Interviewer: The target is pyridoxamine 5'-phosphate oxidase from the Terrabacteria group: MINININLYTSEVINMKLTEEMKELVKTELAYIATADNEGNPNVGPKRTMRVLDDTHLIFCENTDGKHHANIKANGKISVTFIQREKNFGFRFDGIAKSYTDEEHMELAKEKAGVRPKAAAVIIEIKTIYTMASGPKAGKLYVEE

The starting design is a helical minibinder of 83 residues: MLTDAEVDRIYDVLDHDLLDSDEEKTEFYLGFAEKALAEFQQTGDENPELYTRDLLNAARAVDPNDPRYQRLKAELEEAVASH

Structure prediction before any mutation:
């Protein structure tokens, strides 16, 4: 038996723009990213240089050229979290990452992150935003009220 | 105040965990955080603020009760509020 009672608490997909609260968490909290290869094998780890590029994009410096970068080049799927642990609150951003090695993007990443990437500039187009909290909003799609 | 070479070294250390002891980490992170904070206080530029935050976050992971960390964190917050 397949249970198809999908969470319908929010039925709209609104413009996925970073709020000022979200931008503050991007500035103050360490980003953790999740990626997966085309077979679904996950990888999770921090990216210290994660910054706001604009209201719908994040940018970071890829410095280790490891499994995350390989996954991003293979399929672009990424999830990014910023958590204020003391408040049990934060956001998850699901999106599509693209990797760039041309000088224009490398300089853009240097400008936004304050340091030049060692391997690539990675830009994330934000597709979906979720609240990450304990309580009734846990795991819910973000809806601005 | 921070040179490009210093910034590159800071992020090499942060990204690759190049220092061995908590004492070395604390001295490195807080020493450069103080220098970056001074630049932020002088210029208001966004990059020195970001460097200070990243270094203080790393120092917090080593010892959140370190009194130099707590002082520099408070000074950063004050400087942010004034800019």
């Amino acid at each position: 038996m397949i249970n198809i009672n999908i969470n319908l608490y929010t039925s709209e997909v609104i413009n996925m723009k970073l709020t000022e609260e979200m931008k503050e968490l991007v500035k103050t909290e360490l980003a953790y990213i999740a990626t997966a290869d085309n077979e679904g094998n996950p990888n999770v780890g921090p990216k210290r240089t994660m910054r706001v590029l604009d209201d719908t994009h994040l940018i970071f410096c890829e410095n280790t050229d490891g499994k995350h970068h390989a996954n991003i080049k293979a399929n672009g799927k990424i999830s990014v979290t910023f958590i204020q642990r003391e408040k049990n609150f934060g956001f998850r951003f699901d999106g599509i990452a693209k990797s760039y090695t041309d000088e224009e993007h490398m300089e853009l990443a240097k400008e936004k992150a304050g340091v030049r990437p060692k391997a690539a500039a990675v830009i994330i187009e934000i597709k979906t935003i979720y609240t990450m909290a304990s309580g009734p909003k846990a795991g819910k799609l973000y809806v601005e009220e | 105040m921070l040179t490009d070479a210093e910034v590159d070294r800071i992020y090499d250390v942060l990204d690759h965990d190049l220092l061995d002891s908590d004492e070395e980490k604390t001295e490195f992170y807080l020493g450069f955080a103080e220098k970056a904070l001074a630049e932020f206080q002088q210029t208001g530029d966004e990059n020195p603020e970001l460097y200070t935050r990243d270094l203080l976050n790393a120092a917090r992971a080593v010892d959140p009760n370190d009194p130099r960390y707590q002082r520099l964190k408070a000074e950063l917050e004050e400087a942010v509020a004034s800019h």

What is the site like?

Designer: The target's helices supply E24, K27, T28, E86 and K110 through A113, and a strand supplies R51. Its loops add E29, L30, R48, T49, N63, T64, G114, V115 and K118. The starting design, our first incumbent, has no reliable placement on the target. Every structure and outcome here is a computer prediction, not a measurement.

Interviewer: How does the binder mutant V7L+L50E fare?

Designer: It ranks lower than the incumbent and is dropped. V7L enlarges a hydrophobic side chain in helix 1, while L50E puts a negative charge in place of one in helix 3. Neither design has a dependable pose, so contacts cannot explain the result.

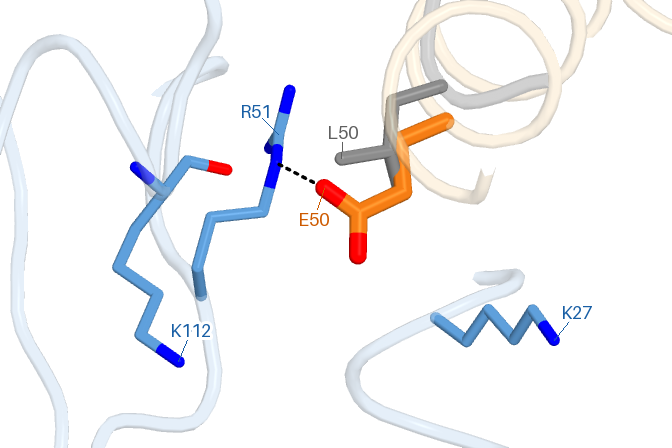
The binder's L50E is shown with target K27, R51 and K112, with the old side chain gray, the new one orange and the target's residues blue. Each close-up shows one of several predicted models, with close polar atoms joined by dashes; the description keeps to bonds found in a majority of the models.

Interviewer: What about D4A?

Designer: The ranking is about the same, so the starting design stays. Alanine removes a carboxylate near the beginning of helix 1, and the binder's position on the target remains uncertain.

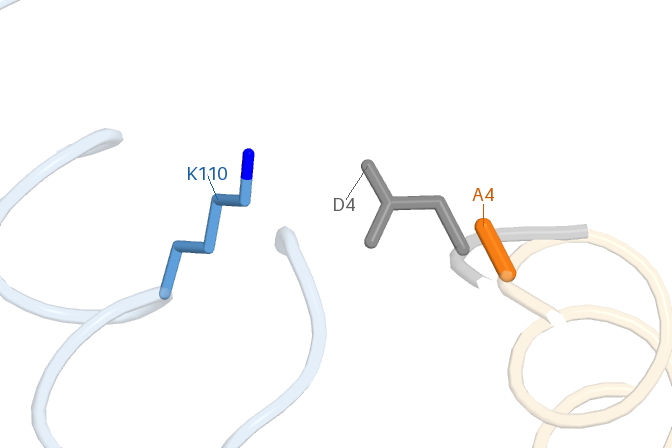
Binder mutation D4A is shown with target K110.

Interviewer: And D12S+N47M?

Designer: The calculation has no real preference, and neither mutation is kept. Helix 1 trades an acid for a small hydroxyl, and helix 3 trades an amide for a flexible hydrophobic chain, without a clear pose emerging.

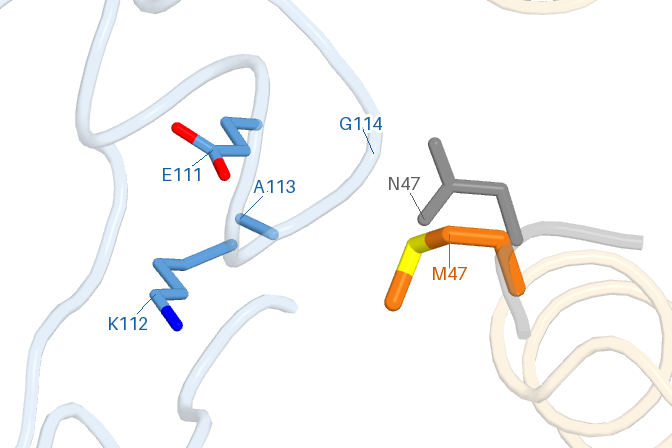
Binder mutation N47M appears with target E111, K112, A113 and G114.

Interviewer: What happens with Y11L+D54N?

Designer: That mutant ranks worse. It removes an aromatic ring and its hydroxyl from helix 1 and neutralizes an acid in helix 3. With no trustworthy interface before or after, I cannot assign the cost to either mutation.

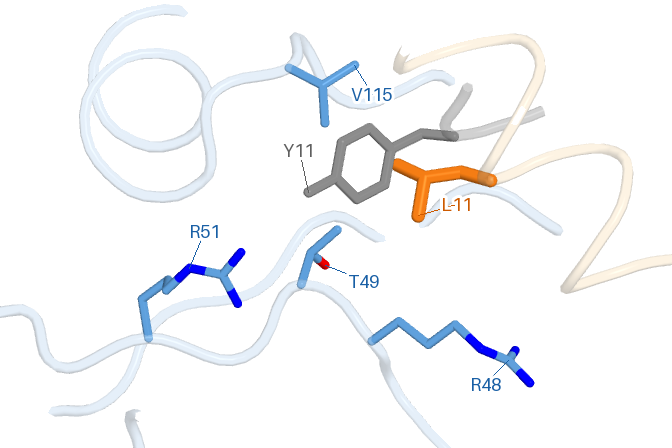
Binder mutation Y11L is drawn with target R48, T49, R51 and V115.

Interviewer: How about Y11E+L14S?

Designer: The calculation disfavors it. Two bulky residues about a turn apart on helix 1 become charged or small and polar. That may erase a useful hydrophobic patch, but the placement is too uncertain to tell.

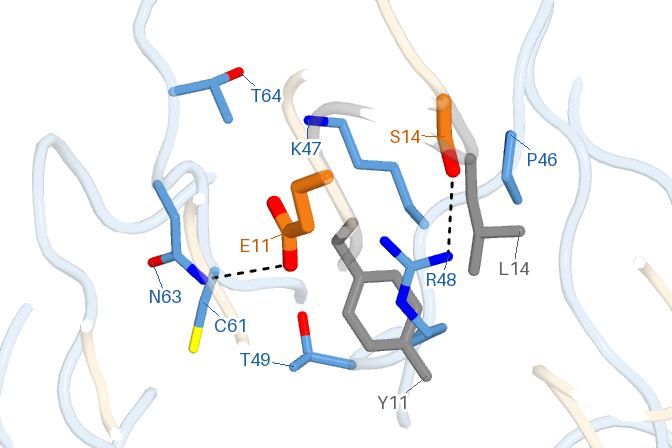
Y11E+L14S is shown with the old binder laid onto the new pose, among target residues including R48, T49, N63 and T64.

Interviewer: What does Y51N do?

Designer: It ranks lower. Asparagine can still form hydrogen bonds, but it lacks tyrosine's reach and flat surface and is less suited to a helix. Any of these could matter in helix 3, and there is no settled pose to distinguish them.

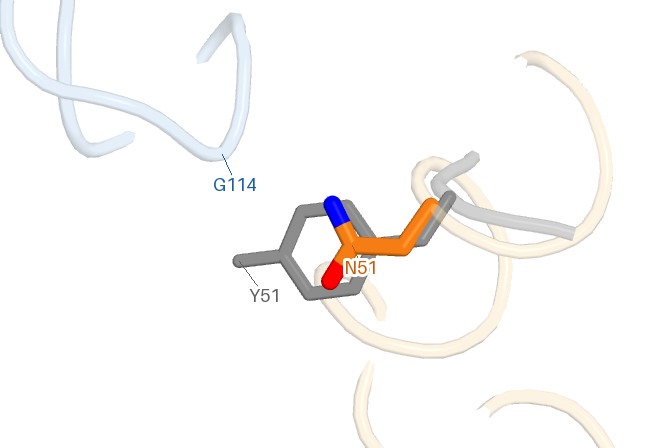
Binder mutation Y51N is shown with target G114.

Interviewer: And changing both of those tyrosines, with Y11H+Y51S?

Designer: The pair ranks worse than the incumbent. Binder position 11 keeps a ring, though a smaller and more polar one, while position 51 loses its ring altogether. The docking remains unresolved, so I have no contacts to compare.

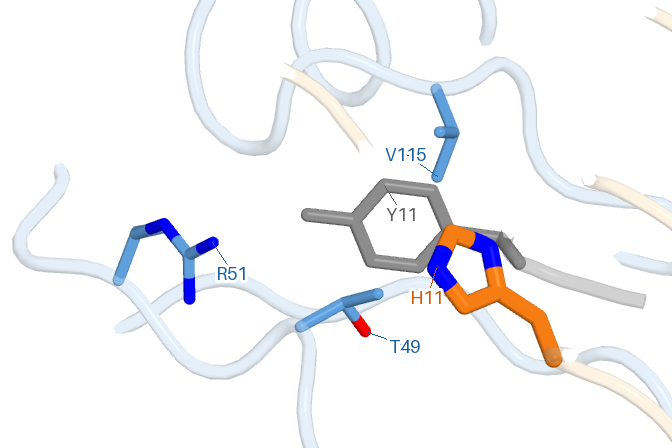
Binder mutation Y11H appears with target T49, R51 and V115.

Interviewer: What about Y51S alone?

Designer: It is disfavored too, again without a reliable pose. Since serine and asparagine both fall short at binder position 51, I infer that a small polar group cannot stand in for tyrosine. The starting design is still the incumbent.

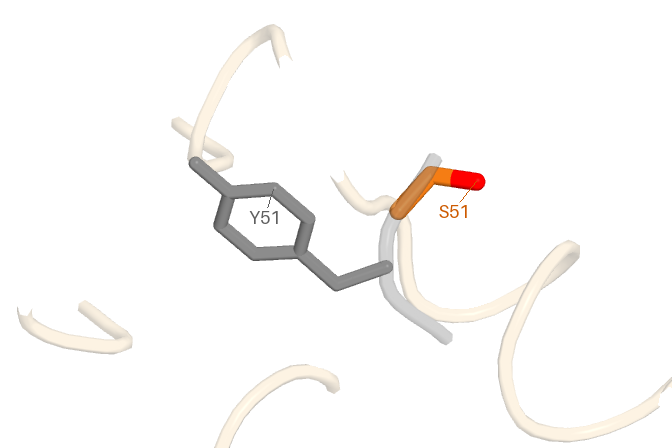
Y51S is shown with the old binder laid onto the new pose and no target residue near enough to draw.

Interviewer: How does R53Y fare?

Designer: It ranks far higher and becomes the incumbent. The binder now takes a well-defined position, with Y53 on helix 3 resting against target K27 and T28. A tyrosine ring can cover the hydrocarbon parts of lysine and threonine, whereas arginine would bring a positive charge toward target K27. Better packing and relief of repulsion are both plausible reasons.

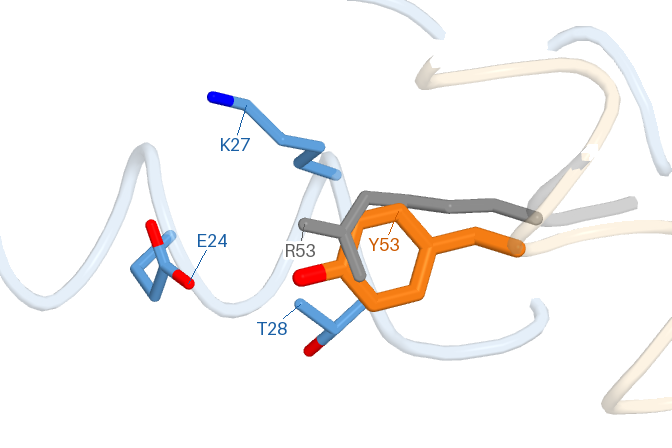
Binder mutation R53Y is drawn with target E24, K27 and T28.

Interviewer: With Y53 in place, what does N57A do?

Designer: This mutant ranks lower. Binder N57, a turn beyond Y53, forms a hydrogen bond to the backbone of target T28, while alanine makes no lasting contact. Alanine generally suits helices, but that apparently does not repay the lost bond, so N57 stays.

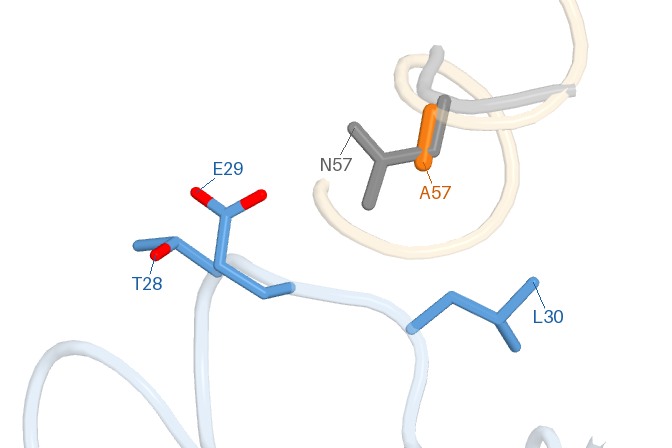
Binder mutation N57A appears with target T28, E29 and L30.

Interviewer: And the charge reversal E49K?

Designer: It is disfavored by the calculation. Binder E49 on helix 3 lies against target K27 and forms a salt bridge with it, whereas lysine puts two positive charges close together. Binder E46 picks up a salt bridge to target K27 instead, which seems insufficient to compensate.

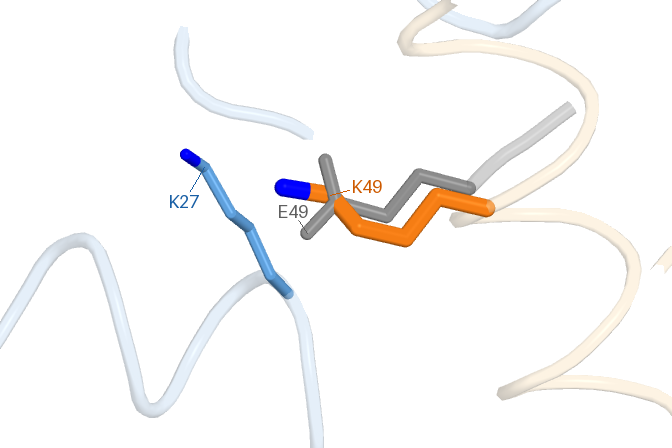
Binder mutation E49K is shown with target K27.

Interviewer: What comes of H16F+K35R?

Designer: It ranks better, and both mutations join R53Y in the incumbent. On helix 1, H16 only grazes target T64, while F16 packs against both T64 and K118. A larger, nonpolar ring plausibly suits threonine's methyl group and lysine's hydrocarbon stem. Binder position 35, on helix 2, has no persistent target contact with either side chain. The contacts point toward F16, but no mutant separates the two mutations.

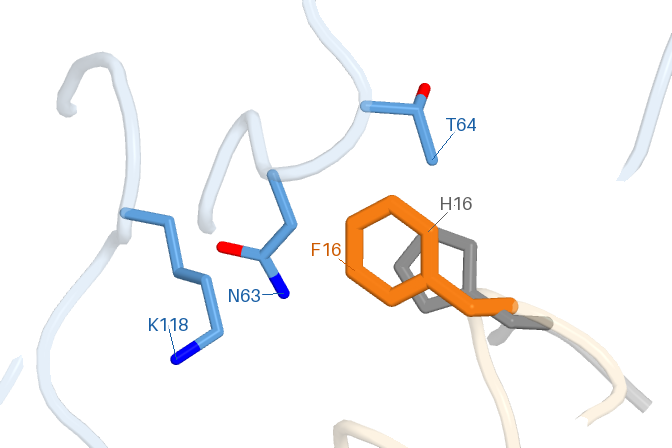
Binder mutation H16F is drawn with target N63, T64 and K118.

Interviewer: How about Y11K+N57Q?

Designer: It ranks far worse, and the binder loses its defined pose. In the incumbent, Y11 sits against target T49 and V115 and hydrogen-bonds to target R51, while binder N57 holds the backbone of target T28. Lysine may be repelled by that arginine, and glutamine may be too long for the backbone bond. Either or both could be responsible.

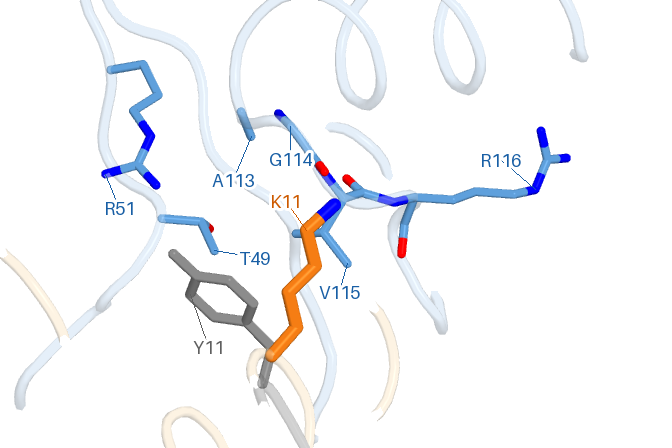
Y11K is shown with the mutant laid onto the earlier design's pose, among target residues including T49, R51 and V115.

Interviewer: What does Y11W do?

Designer: The calculation strongly disfavors it. Tryptophan still contacts target T49 and V115 and also lies against R48, but the hydrogen bond to target R51 is gone. I infer that this spot on helix 1 needs tyrosine's particular shape and its hydroxyl, which can accept a hydrogen bond from arginine as tryptophan's ring nitrogen cannot.

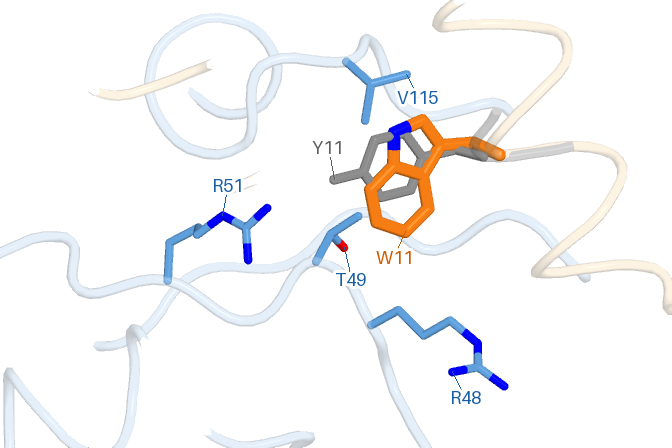
Binder mutation Y11W appears with target R48, T49, R51 and V115.

Interviewer: And E49D?

Designer: That ranks far lower, so glutamate stays. Aspartate keeps the salt bridge with target K27 but, being one methylene shorter, no longer packs against it. This suggests that reach matters as well as charge. The contacts do not fully explain why shortening the side chain costs more than reversing its charge.

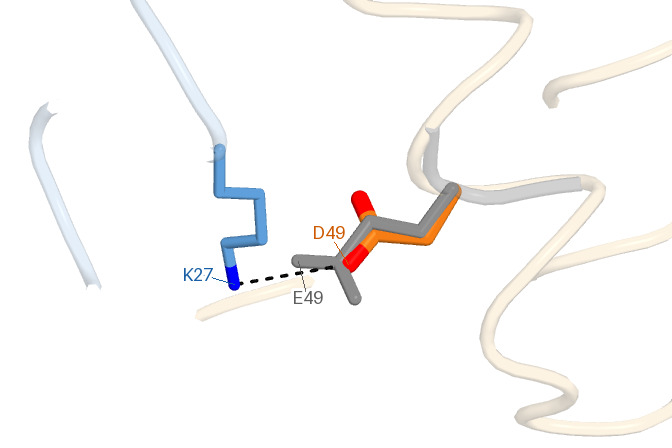
Binder mutation E49D is drawn with target K27.

Interviewer: What happens with N47H?

Designer: It is favored by the calculation and enters the incumbent. N47, early in helix 3, only brushes the target stretch from E111 to G114. Histidine hydrogen-bonds to the backbone of target E111 and rests on G114, where the absence of a side chain probably lets a flat ring come close. The gain comes despite the loss of a salt bridge between binder D4 and target K110.

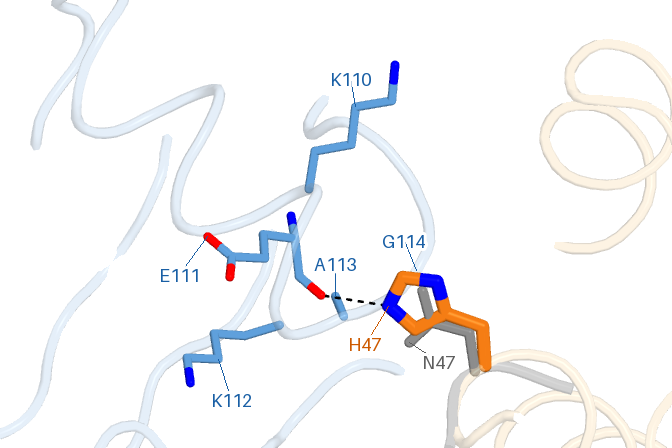
Binder mutation N47H is shown with target K110 through G114.

Interviewer: How does D12E fare?

Designer: It ranks about level with the incumbent and is not kept. On helix 1, D12 forms a salt bridge with target K118, while the longer glutamate packs against that lysine instead. Binder D15 also gains packing against target N63, so the gains and the loss may roughly cancel.

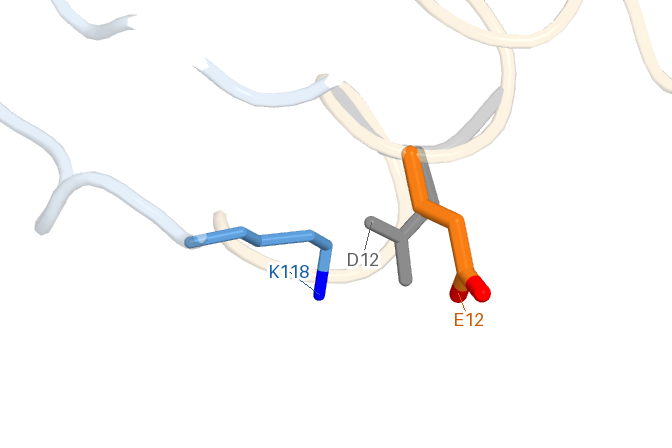
Binder mutation D12E appears with target K118.

Interviewer: Which design is best overall?

Designer: The one carrying H16F+K35R+N47H+R53Y, which ranks far higher than the start and has a confidently predicted interface: MLTDAEVDRIYDVLDFDLLDSDEEKTEFYLGFAERALAEFQQTGDEHPELYTYDLLNAARAVDPNDPRYQRLKAELEEAVASH

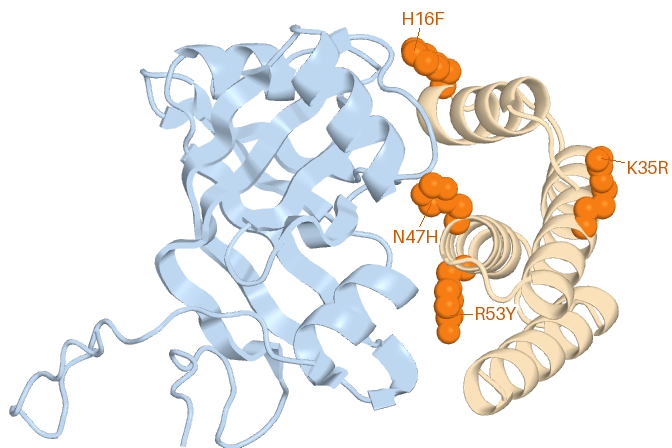
The whole final complex is shown with the target pale blue, the binder pale orange and the side chains that differ from the start as orange spheres.

Interviewer: What does this target want from a binder?

Designer: The predictions favor aromatic and acidic side chains on helices 1 and 3, facing a site rich in lysine and arginine. On helix 3, the clearest gain comes from tyrosine at 53, against target K27 and T28. The favored neighbors are glutamate at 49, pairing with target K27, asparagine at 57, bonding to the backbone of target T28, and histidine at 47, reaching the backbone of target E111. In the final model, binder Y51 both covers target G114 and hydrogen-bonds to its backbone. Binder L50 lies against target K27 and R51, and binder D54 forms a salt bridge with that arginine.

On helix 1, the predictions favor tyrosine at 11, which packs against target R48, T49 and V115 and hydrogen-bonds to R51. Binder V7 and L14 add hydrophobic contact with target V115 and R48 respectively, and binder D15 hydrogen-bonds to target N63. Near target K118, either acid serves at binder position 12, and phenylalanine at 16 looks useful, though it is only assessed together with K35R.

The calculation argues against positive charge at binder positions 49 and 53, small polar residues at 51, and alanine at 57. It also cautions against assuming that similar side chains are interchangeable: Y11W keeps an aromatic ring and E49D keeps a charge, yet both are much worse for predicted binding.